Substitutions in a nanobody against a glutaredoxin domain

The target was a glutaredoxin domain-containing protein from Actinomycetes: MPDLTRTMSHRDDALRVVMWTKPGCAACARTEKLLTRHDVPVLEEDMTAEILQFAADMGFREAPVVLGVRPDGTSTWWAGLDFTRIAEFVGLARKERDHV

The starting binder was this nanobody: QVQLQESGGGLVQAGGSLRLSCAASGRTSDIITMGWFRKAPGKEREFVAAIRRSSGSTYYADSVKGRFAFSRDNAKNTVYLQMNSLKPEDTAVYYCVASLLPFISSRLEDYAGYWGQGTQVTVSS

The predicted pose of the binder on its target:
Amino acid sequence: MPDLTRTMSHRDDALRVVMWTKPGCAACARTEKLLTRHDVPVLEEDMTAEILQFAADMGFREAPVVLGVRPDGTSTWWAGLDFTRIAEFVGLARKERDHV
Amino acid sequence: QVQLQESGGGLVQAGGSLRLSCAASGRTSDIITMGWFRKAPGKEREFVAAIRRSSGSTYYADSVKGRFAFSRDNAKNTVYLQMNSLKPEDTAVYYCVASLLPFISSRLEDYAGYWGQGTQVTVSS
């Protein structure tokens, strides 16, 4: 089913972000805008009870809940408007552009 | 960055059993959930089973509940799917998935997961 050549290339060496959002969430809108303006690929998802519980278990109480995957395959989770993480991923996207 | 190696597929008569294995290697520390999907010709891929790495909690599709059992060997980074009382409807390519998410989702795993190459299971009537 998966196209291993394209799927593995996209997941293994591609910077990407998944964010779970709530309606009317200013932090969600600002996070999405900053990331996409700087060419970070972002997939938005509606918040679910499963993600809320997972976030709570990690000590997160804010939206958005965000998974960031780096080109080297490492990943990190964060919650809320986090300028340090946003700047990190914006910086990674710039490096990807400069190497192309 | 995560490589998955499936094995254990084959041809079996209805009512029979097979055990699938999936060995994970590479950067597995961020993997939260392991799972199995299957794809039959002409059908969308279908969730089969998942195991949450931290808790060991297992989840099954209704169509396989009571017949399939998911287990793991964390020391070997390997998961197993014991498939009993197999039916012709179980015929499919079975894919192992390693996910960065606390659940398995057919839509998100192309984005947040790693997939094996698949192993064919054929159940003759």

Every structure here was computed, and each substitution was judged from the predicted interface, with nothing measured. Numbering runs sequentially along each chain, without an antibody scheme.

The site combined hydrophobic strand residues of the target (Val18, Trp20, Leu43, Leu67, Val69 and Trp77) with a helix bearing Glu50, Ile51 and Phe54. The nanobody's CDR3 lay across much of this surface, forming a salt bridge to target Glu45 and a backbone hydrogen bond to Arg16. CDR1 reached target Phe54 and the stretch from Asp72 to Ser75.

1. The first round tried Arg52Lys + Ile104Phe. In CDR2, Arg52 grazed target Phe54, while Ile104 in CDR3 had no stable partner. The variant ranked about the same, so the starting design stayed. Neither new residue held a contact, suggesting that both lay at the margins.

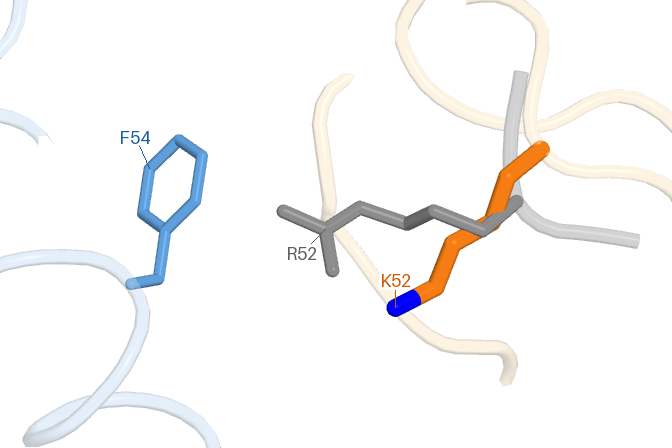
Arg52Lys is shown near target Phe54, with the old side chain gray, the new one orange and the target's residues blue. Here and below, any dashes link polar atoms that lie close in one sampled model; a bond that most other predictions lack is treated as absent in the text.

2. Next came Leu100Phe + Leu108Met + Tyr114Leu, all in CDR3. Leu100 rested against target Leu67 and Val69, Leu108 against Glu45, and Tyr114 brushed Asp12, Arg16 and Gly73. This design ranked far worse and could not be placed reliably on the target. A ring at position 100 may have crowded the strand, though any of the three could have been responsible.

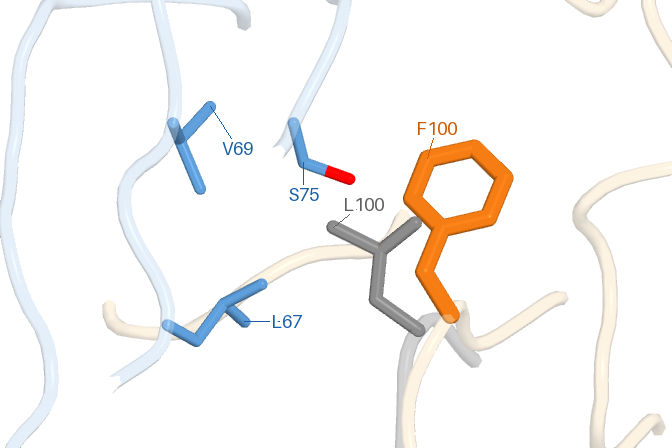
Leu100Phe is shown with target Leu67, Val69 and Ser75.

3. Leu101Phe + Asp110Glu changed a CDR3 leucine lying against target Trp20 and Trp77, and an aspartate just reaching target Thr7. The pair was predicted to impair binding severely, and no dependable arrangement emerged. Perhaps a rigid ring fitted the tryptophans less well than leucine, but its effect was not isolated.

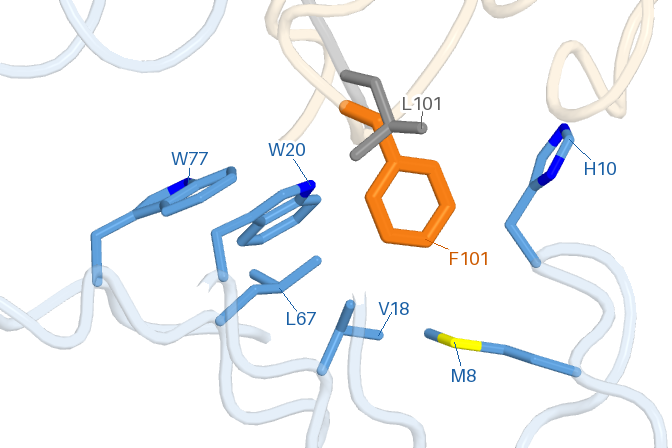
Leu101Phe appears among target Val18, Trp20, Leu67 and Trp77.

4. This round combined Arg52Ser + Phe103Glu + Tyr111Trp. Arg52 skimmed target Phe54, Phe103 leaned on target Glu50 and Ile51, and Tyr111 met target Leu43 while its backbone bonded to Arg16. The variant came out far behind in the prediction, with its position uncertain. Replacing a hydrophobic ring with a negative charge beside Glu50 was one plausible cause.

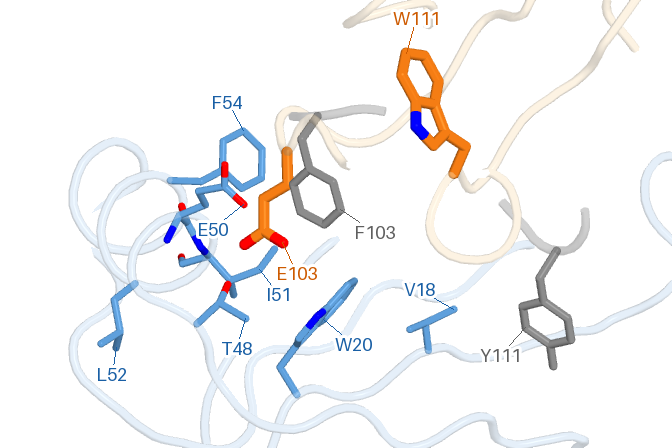
Tyr111Trp and Phe103Glu are overlaid on the earlier design's pose, near target Val18, Trp20, Glu50 and Ile51.

5. Ile32Leu + Arg52Lys altered two neighbours of target Phe54: Ile32 in CDR1 pressed against it, and Arg52 touched it lightly. The pair ranked better and became the best design so far. Leu32 still met Phe54, while Lys52 just reached target Glu50. Since Arg52Lys had brought no gain in round 1, leucine's different branching may have suited the ring, although neither substitution was tested alone.

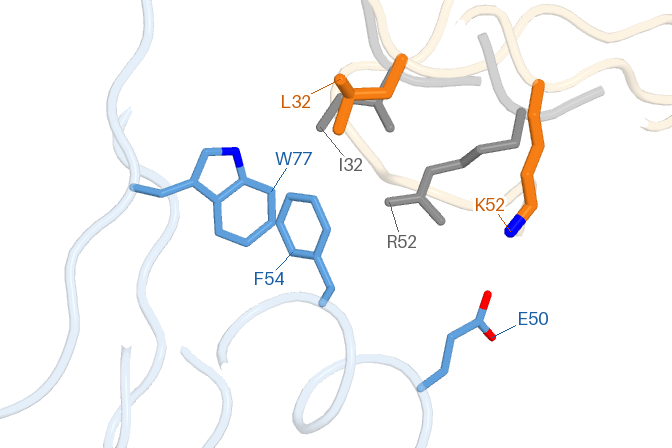
Ile32Leu and Arg52Lys are shown with target Glu50, Phe54 and Trp77.

6. On that new background came Asp30Asn + Ala112Arg. Asp30 in CDR1 hydrogen-bonded to the backbone and side chain of target Ser75, and Ala112 in CDR3 scarcely reached target Leu67. The result ranked far worse and gave no trustworthy contacts. A long, charged arginine would probably have suited that hydrophobic spot poorly, and losing aspartate's charge may also have mattered.

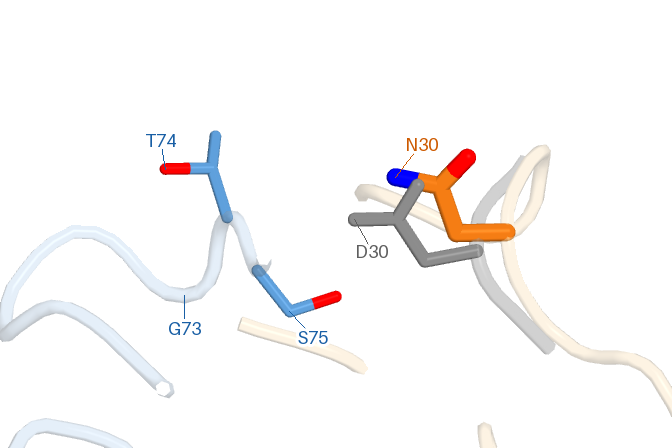
Asp30Asn is overlaid on the earlier design's pose, beside target Gly73, Thr74 and Ser75.

7. Phe103Trp + Leu108Ile + Tyr111Arg followed. Phe103 covered target Glu50 and Ile51, Leu108 lay against target Leu43 and Glu45, and Tyr111 met target Val18 and Leu43 alongside its backbone bond to Arg16. The prediction put this variant far behind, without settling on a placement. Arginine may have been unwelcome beside hydrophobic residues and the positive Arg16, or tryptophan too bulky for the helix.

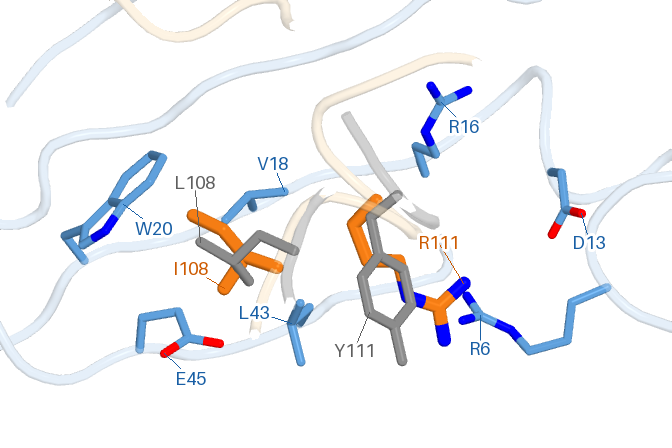
Tyr111Arg and Leu108Ile appear with target Arg16, Val18, Leu43 and Glu45.

8. In Ile31Val + Thr33Ser + Ala112Leu, the two CDR1 residues had no lasting target contact, and Ala112 only grazed target Leu67. The design came out ahead, and all three substitutions were carried forward. Val31 and Ser33 remained without partners, but Leu112 packed against target Val18 and Leu67, while binder Leu100 gave up Leu67. Filling hydrophobic space that alanine left open was the likeliest explanation, though it was not isolated.

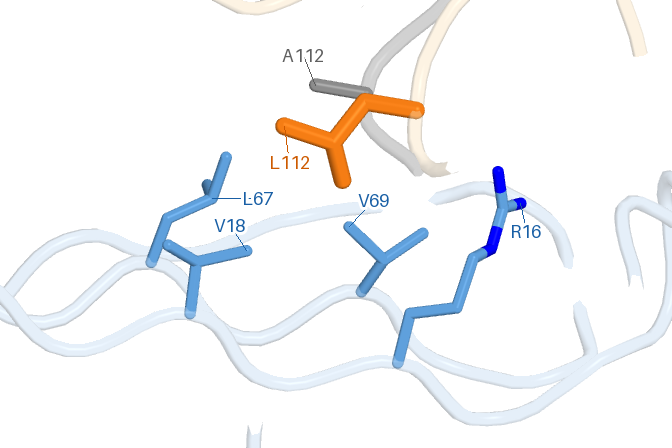
Ala112Leu is shown among target Arg16, Val18, Leu67 and Val69.

9. Asp30Tyr + Glu109Val replaced the aspartate bonded to target Ser75 and a CDR3 glutamate with no regular partner. The pair was predicted to improve binding and became the best design so far. Tyr30 traded the hydrogen bonds for packing against target Thr74 and Ser75, while Val109 made no stable contact. A broad ring may have offered more here than polar bonds competing with water.

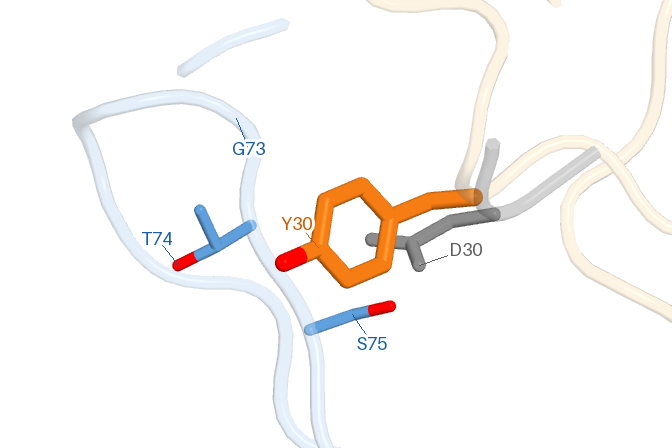
Asp30Tyr appears beside target Gly73, Thr74 and Ser75.

10. Then came Leu101Tyr + Tyr114Leu. Leu101 sat against target Trp20 and Trp77, and Tyr114 brushed target Asp12, Asp13 and Arg16. The variant ranked worse. Tyr101 kept both tryptophans and Leu114 grazed only Asp12, but the nanobody shifted: its Lys52 and Arg53 engaged the target helix, and its Arg27 lost packing with target Gly73 and Thr74. Accommodating the larger residue at 101 may have forced that movement.

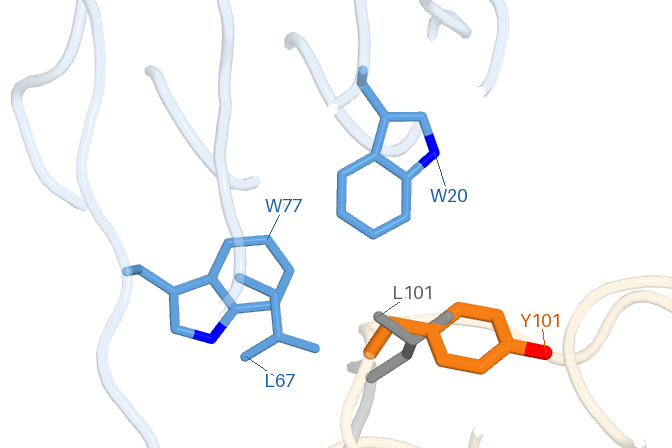
Leu101Tyr is shown with target Trp20, Leu67 and Trp77.

11. Tyr30Trp + Leu101Asn changed the ring on target Thr74 and Ser75 and the leucine on target Trp20 and Trp77. It came out far behind. In a rearranged complex, Trp30 lay against target Arg16, Pro41, Val42 and Leu43, with a backbone bond to Arg16, while Asn101 merely skimmed target Ser75. Polar asparagine had possibly released a hydrophobic anchor, letting the nanobody move.

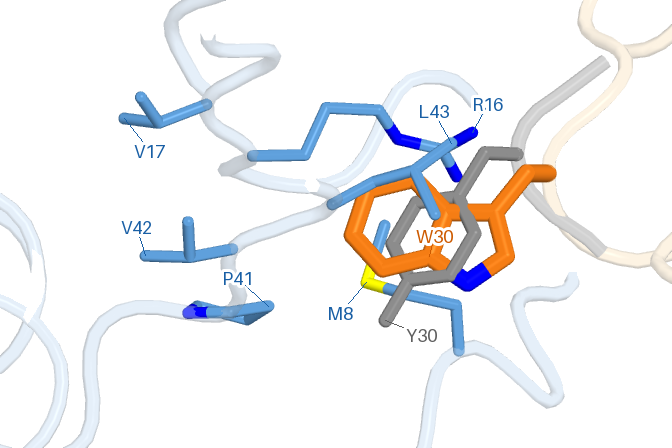
Tyr30Trp is shown near target Arg16, Pro41, Val42 and Leu43, with the old binder overlaid on the new pose.

12. Leu100Phe + Pro102Asp + Tyr111Leu returned to CDR3. Leu100 contacted target Val69, Pro102 met target Phe54, and Tyr111 spanned target Arg16, Val18 and Leu43. The combination was predicted to impair binding greatly and yielded no reliable complex. Aspartate would have put a charge beside an aromatic ring and removed proline's stiffness, but the other substitutions could also have disrupted packing.

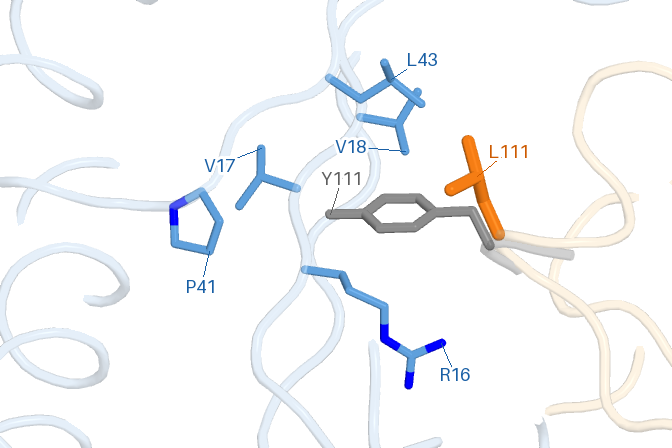
Tyr111Leu is overlaid on the earlier design's pose, near target Arg16, Val18 and Leu43.

13. Tyr30Asp + Leu112Ala restored two starting residues, where Tyr30 had covered target Thr74 and Ser75, and Leu112 target Val18 and Leu67. The reversal ranked worse. Asp30 regained its bonds to Ser75, Ala112 hardly reached Leu67, and binder Arg27 lost its packing with target Gly73. This supported the value of the two larger side chains together, without separating their shares.

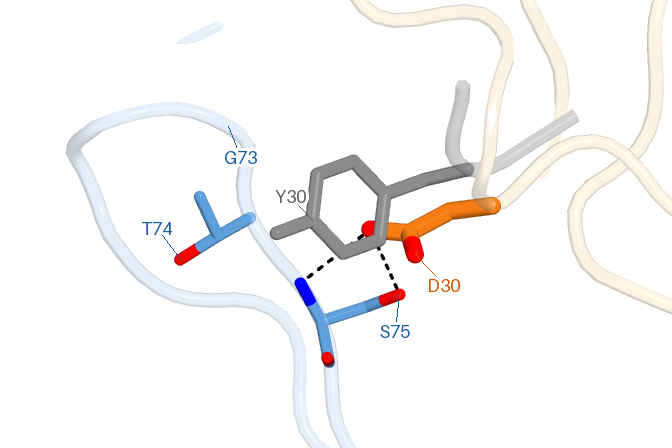
Tyr30Asp appears with target Gly73, Thr74 and Ser75.

14. Arg107Lys + Asp110Asn altered the CDR3 salt bridge to target Glu45 and a contact with target Pro2. The prediction was essentially unchanged, and the pair was not kept. Lys107 preserved the bridge and packed against Glu45, while Asn110 met target Leu4 and made a backbone bond to His10. Either positive side chain seemed adequate at 107.

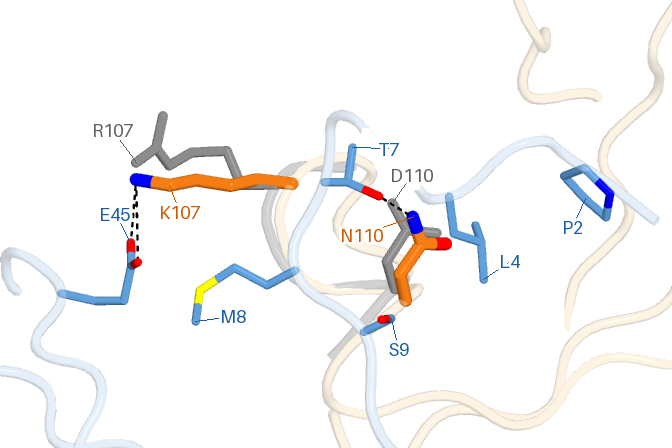
Asp110Asn and Arg107Lys are shown with target Pro2, Leu4 and Glu45.

15. The next combination was Leu100Phe + Tyr111Phe + Gly113Pro. Leu100 touched target Val69, Tyr111 lay across target Arg16, Val18 and Leu43, and Gly113 grazed target Met8. It ranked far worse, with no credible placement. Every variant carrying Leu100Phe had now fallen far behind, which suggested crowding, although proline could also have distorted the loop and tyrosine's hydroxyl was gone.

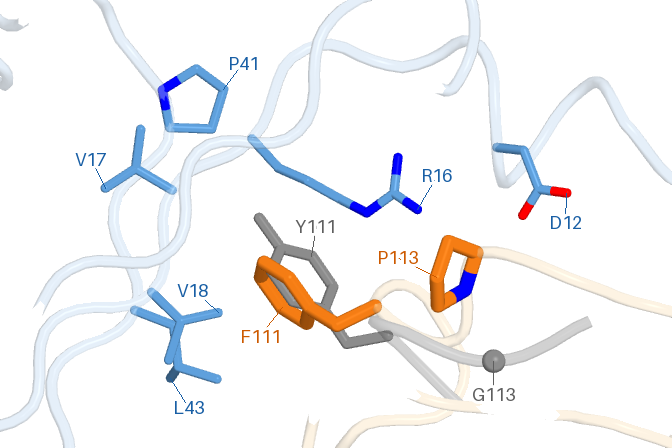
Tyr111Phe and Gly113Pro appear near target Asp12, Arg16, Val18 and Leu43.

16. In Tyr30Ser + Leu32Lys + Thr58Pro, Tyr30 had rested on target Thr74 and Ser75, Leu32 on target Phe54, and Thr58 in CDR2 had no stable partner. The variant came out far behind. Ser30 only brushed target Gly73 and Ser75, Lys32 stayed on Phe54, Pro58 found no partner, and binder Arg27 lost target Thr74. Thinner CDR1 packing and a charge beside Phe54 were plausible causes, as was strain from proline.

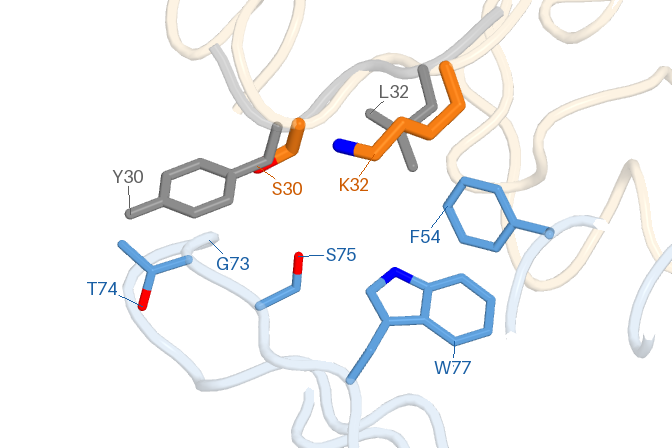
Tyr30Ser and Leu32Lys are shown with target Phe54, Gly73, Thr74 and Ser75.

17. Arg107Lys + Leu112Phe revisited the bridge to target Glu45 and the leucine on target Val18 and Leu67. It ranked about level, leaving the best design so far in place. Lys107 kept the bridge, and Phe112 additionally reached target Arg16, Leu43 and Val69, but binder Tyr111 lost its packing with Arg16 and Val18. The larger ring apparently gained surface at its neighbour's expense.

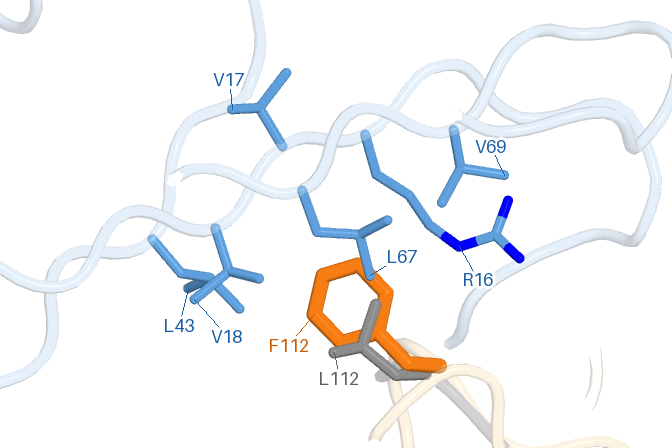
Leu112Phe appears among target Arg16, Val18, Leu43, Leu67 and Val69.

18. Leu100Val + Asp110Trp changed the residues lying against target Val69 and Pro2, respectively. The pair was predicted to impair binding sharply. Val100 only skimmed target Leu67, Val69 and Trp77, Trp110 stayed on Pro2, and the nanobody shifted, bringing its Leu108 onto target Leu43. Valine was perhaps too short, though bulky tryptophan could have contributed.

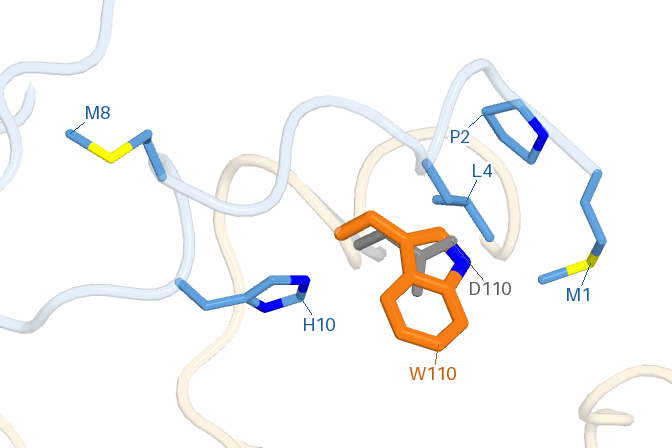
Asp110Trp is shown near target Pro2, Leu4, Met8 and His10.

19. Phe103Leu + Leu108Ile replaced the ring on target Glu50 and Ile51 and the leucine on target Trp20 and Glu45. The design ranked far worse. Leu103 retained only Glu50, and Ile108 met target Leu43 and Glu45 but left Trp20. Both substitutions preserved hydrophobic character, so reach and shape probably mattered.

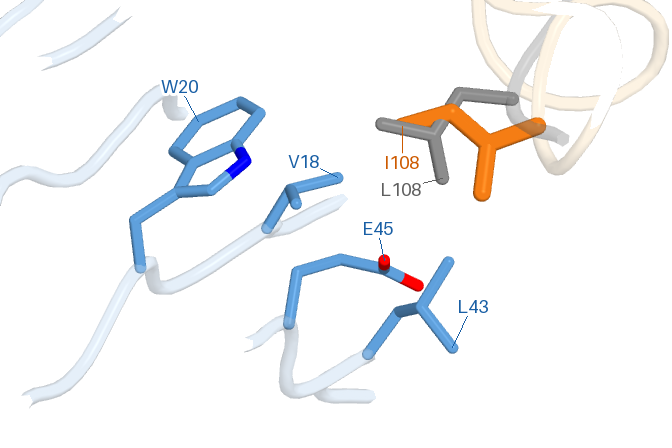
Leu108Ile appears with target Val18, Trp20, Leu43 and Glu45.

The best design overall came from round 9 and carried Asp30Tyr + Ile31Val + Ile32Leu + Thr33Ser + Arg52Lys + Glu109Val + Ala112Leu. It ranked far better than the start, with a confidently predicted interface.

Its sequence was: QVQLQESGGGLVQAGGSLRLSCAASGRTSYVLSMGWFRKAPGKEREFVAAIKRSSGSTYYADSVKGRFAFSRDNAKNTVYLQMNSLKPEDTAVYYCVASLLPFISSRLVDYLGYWGQGTQVTVSS

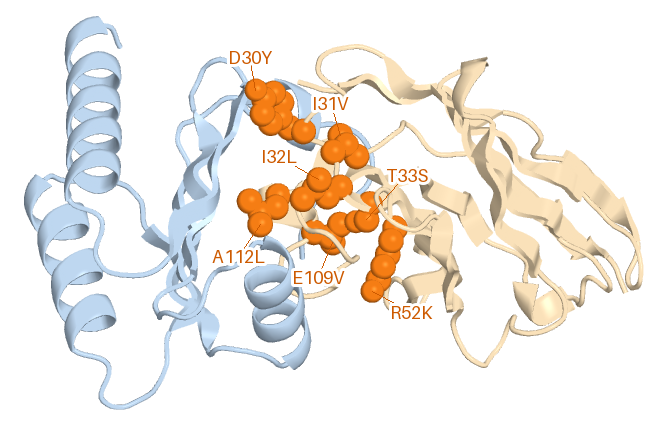
The final complex is shown with the target pale blue, the binder pale orange and the side chains that differ from the start as orange spheres.

So what did this target want? The predictions favored a closely fitted hydrophobic CDR3: Leu100 on target Val69, Leu101 on target Trp20 and Trp77, Pro102 and Phe103 on the target helix, Leu108 on target Trp20 and Glu45, and Tyr111 across target Arg16, Val18 and Leu43. Binder position 112 did best with leucine or phenylalanine against target Val18 and Leu67, and position 107 accepted arginine or lysine opposite target Glu45. In CDR1, they favored Tyr30 along target Thr74 and Ser75, and Leu32 on target Phe54.

They disfavored designs that resized the binder's leucines at 100 and 101, shrank the side chains at 30, 103 or 112, replaced Tyr111, or put charged or small polar residues at 32, 101 to 103, or 112. Because substitutions always came in groups, each of these preferences remained an inference. Together they pointed toward filling spare hydrophobic space and avoiding even conservative swaps in the already packed hydrophobic core of CDR3.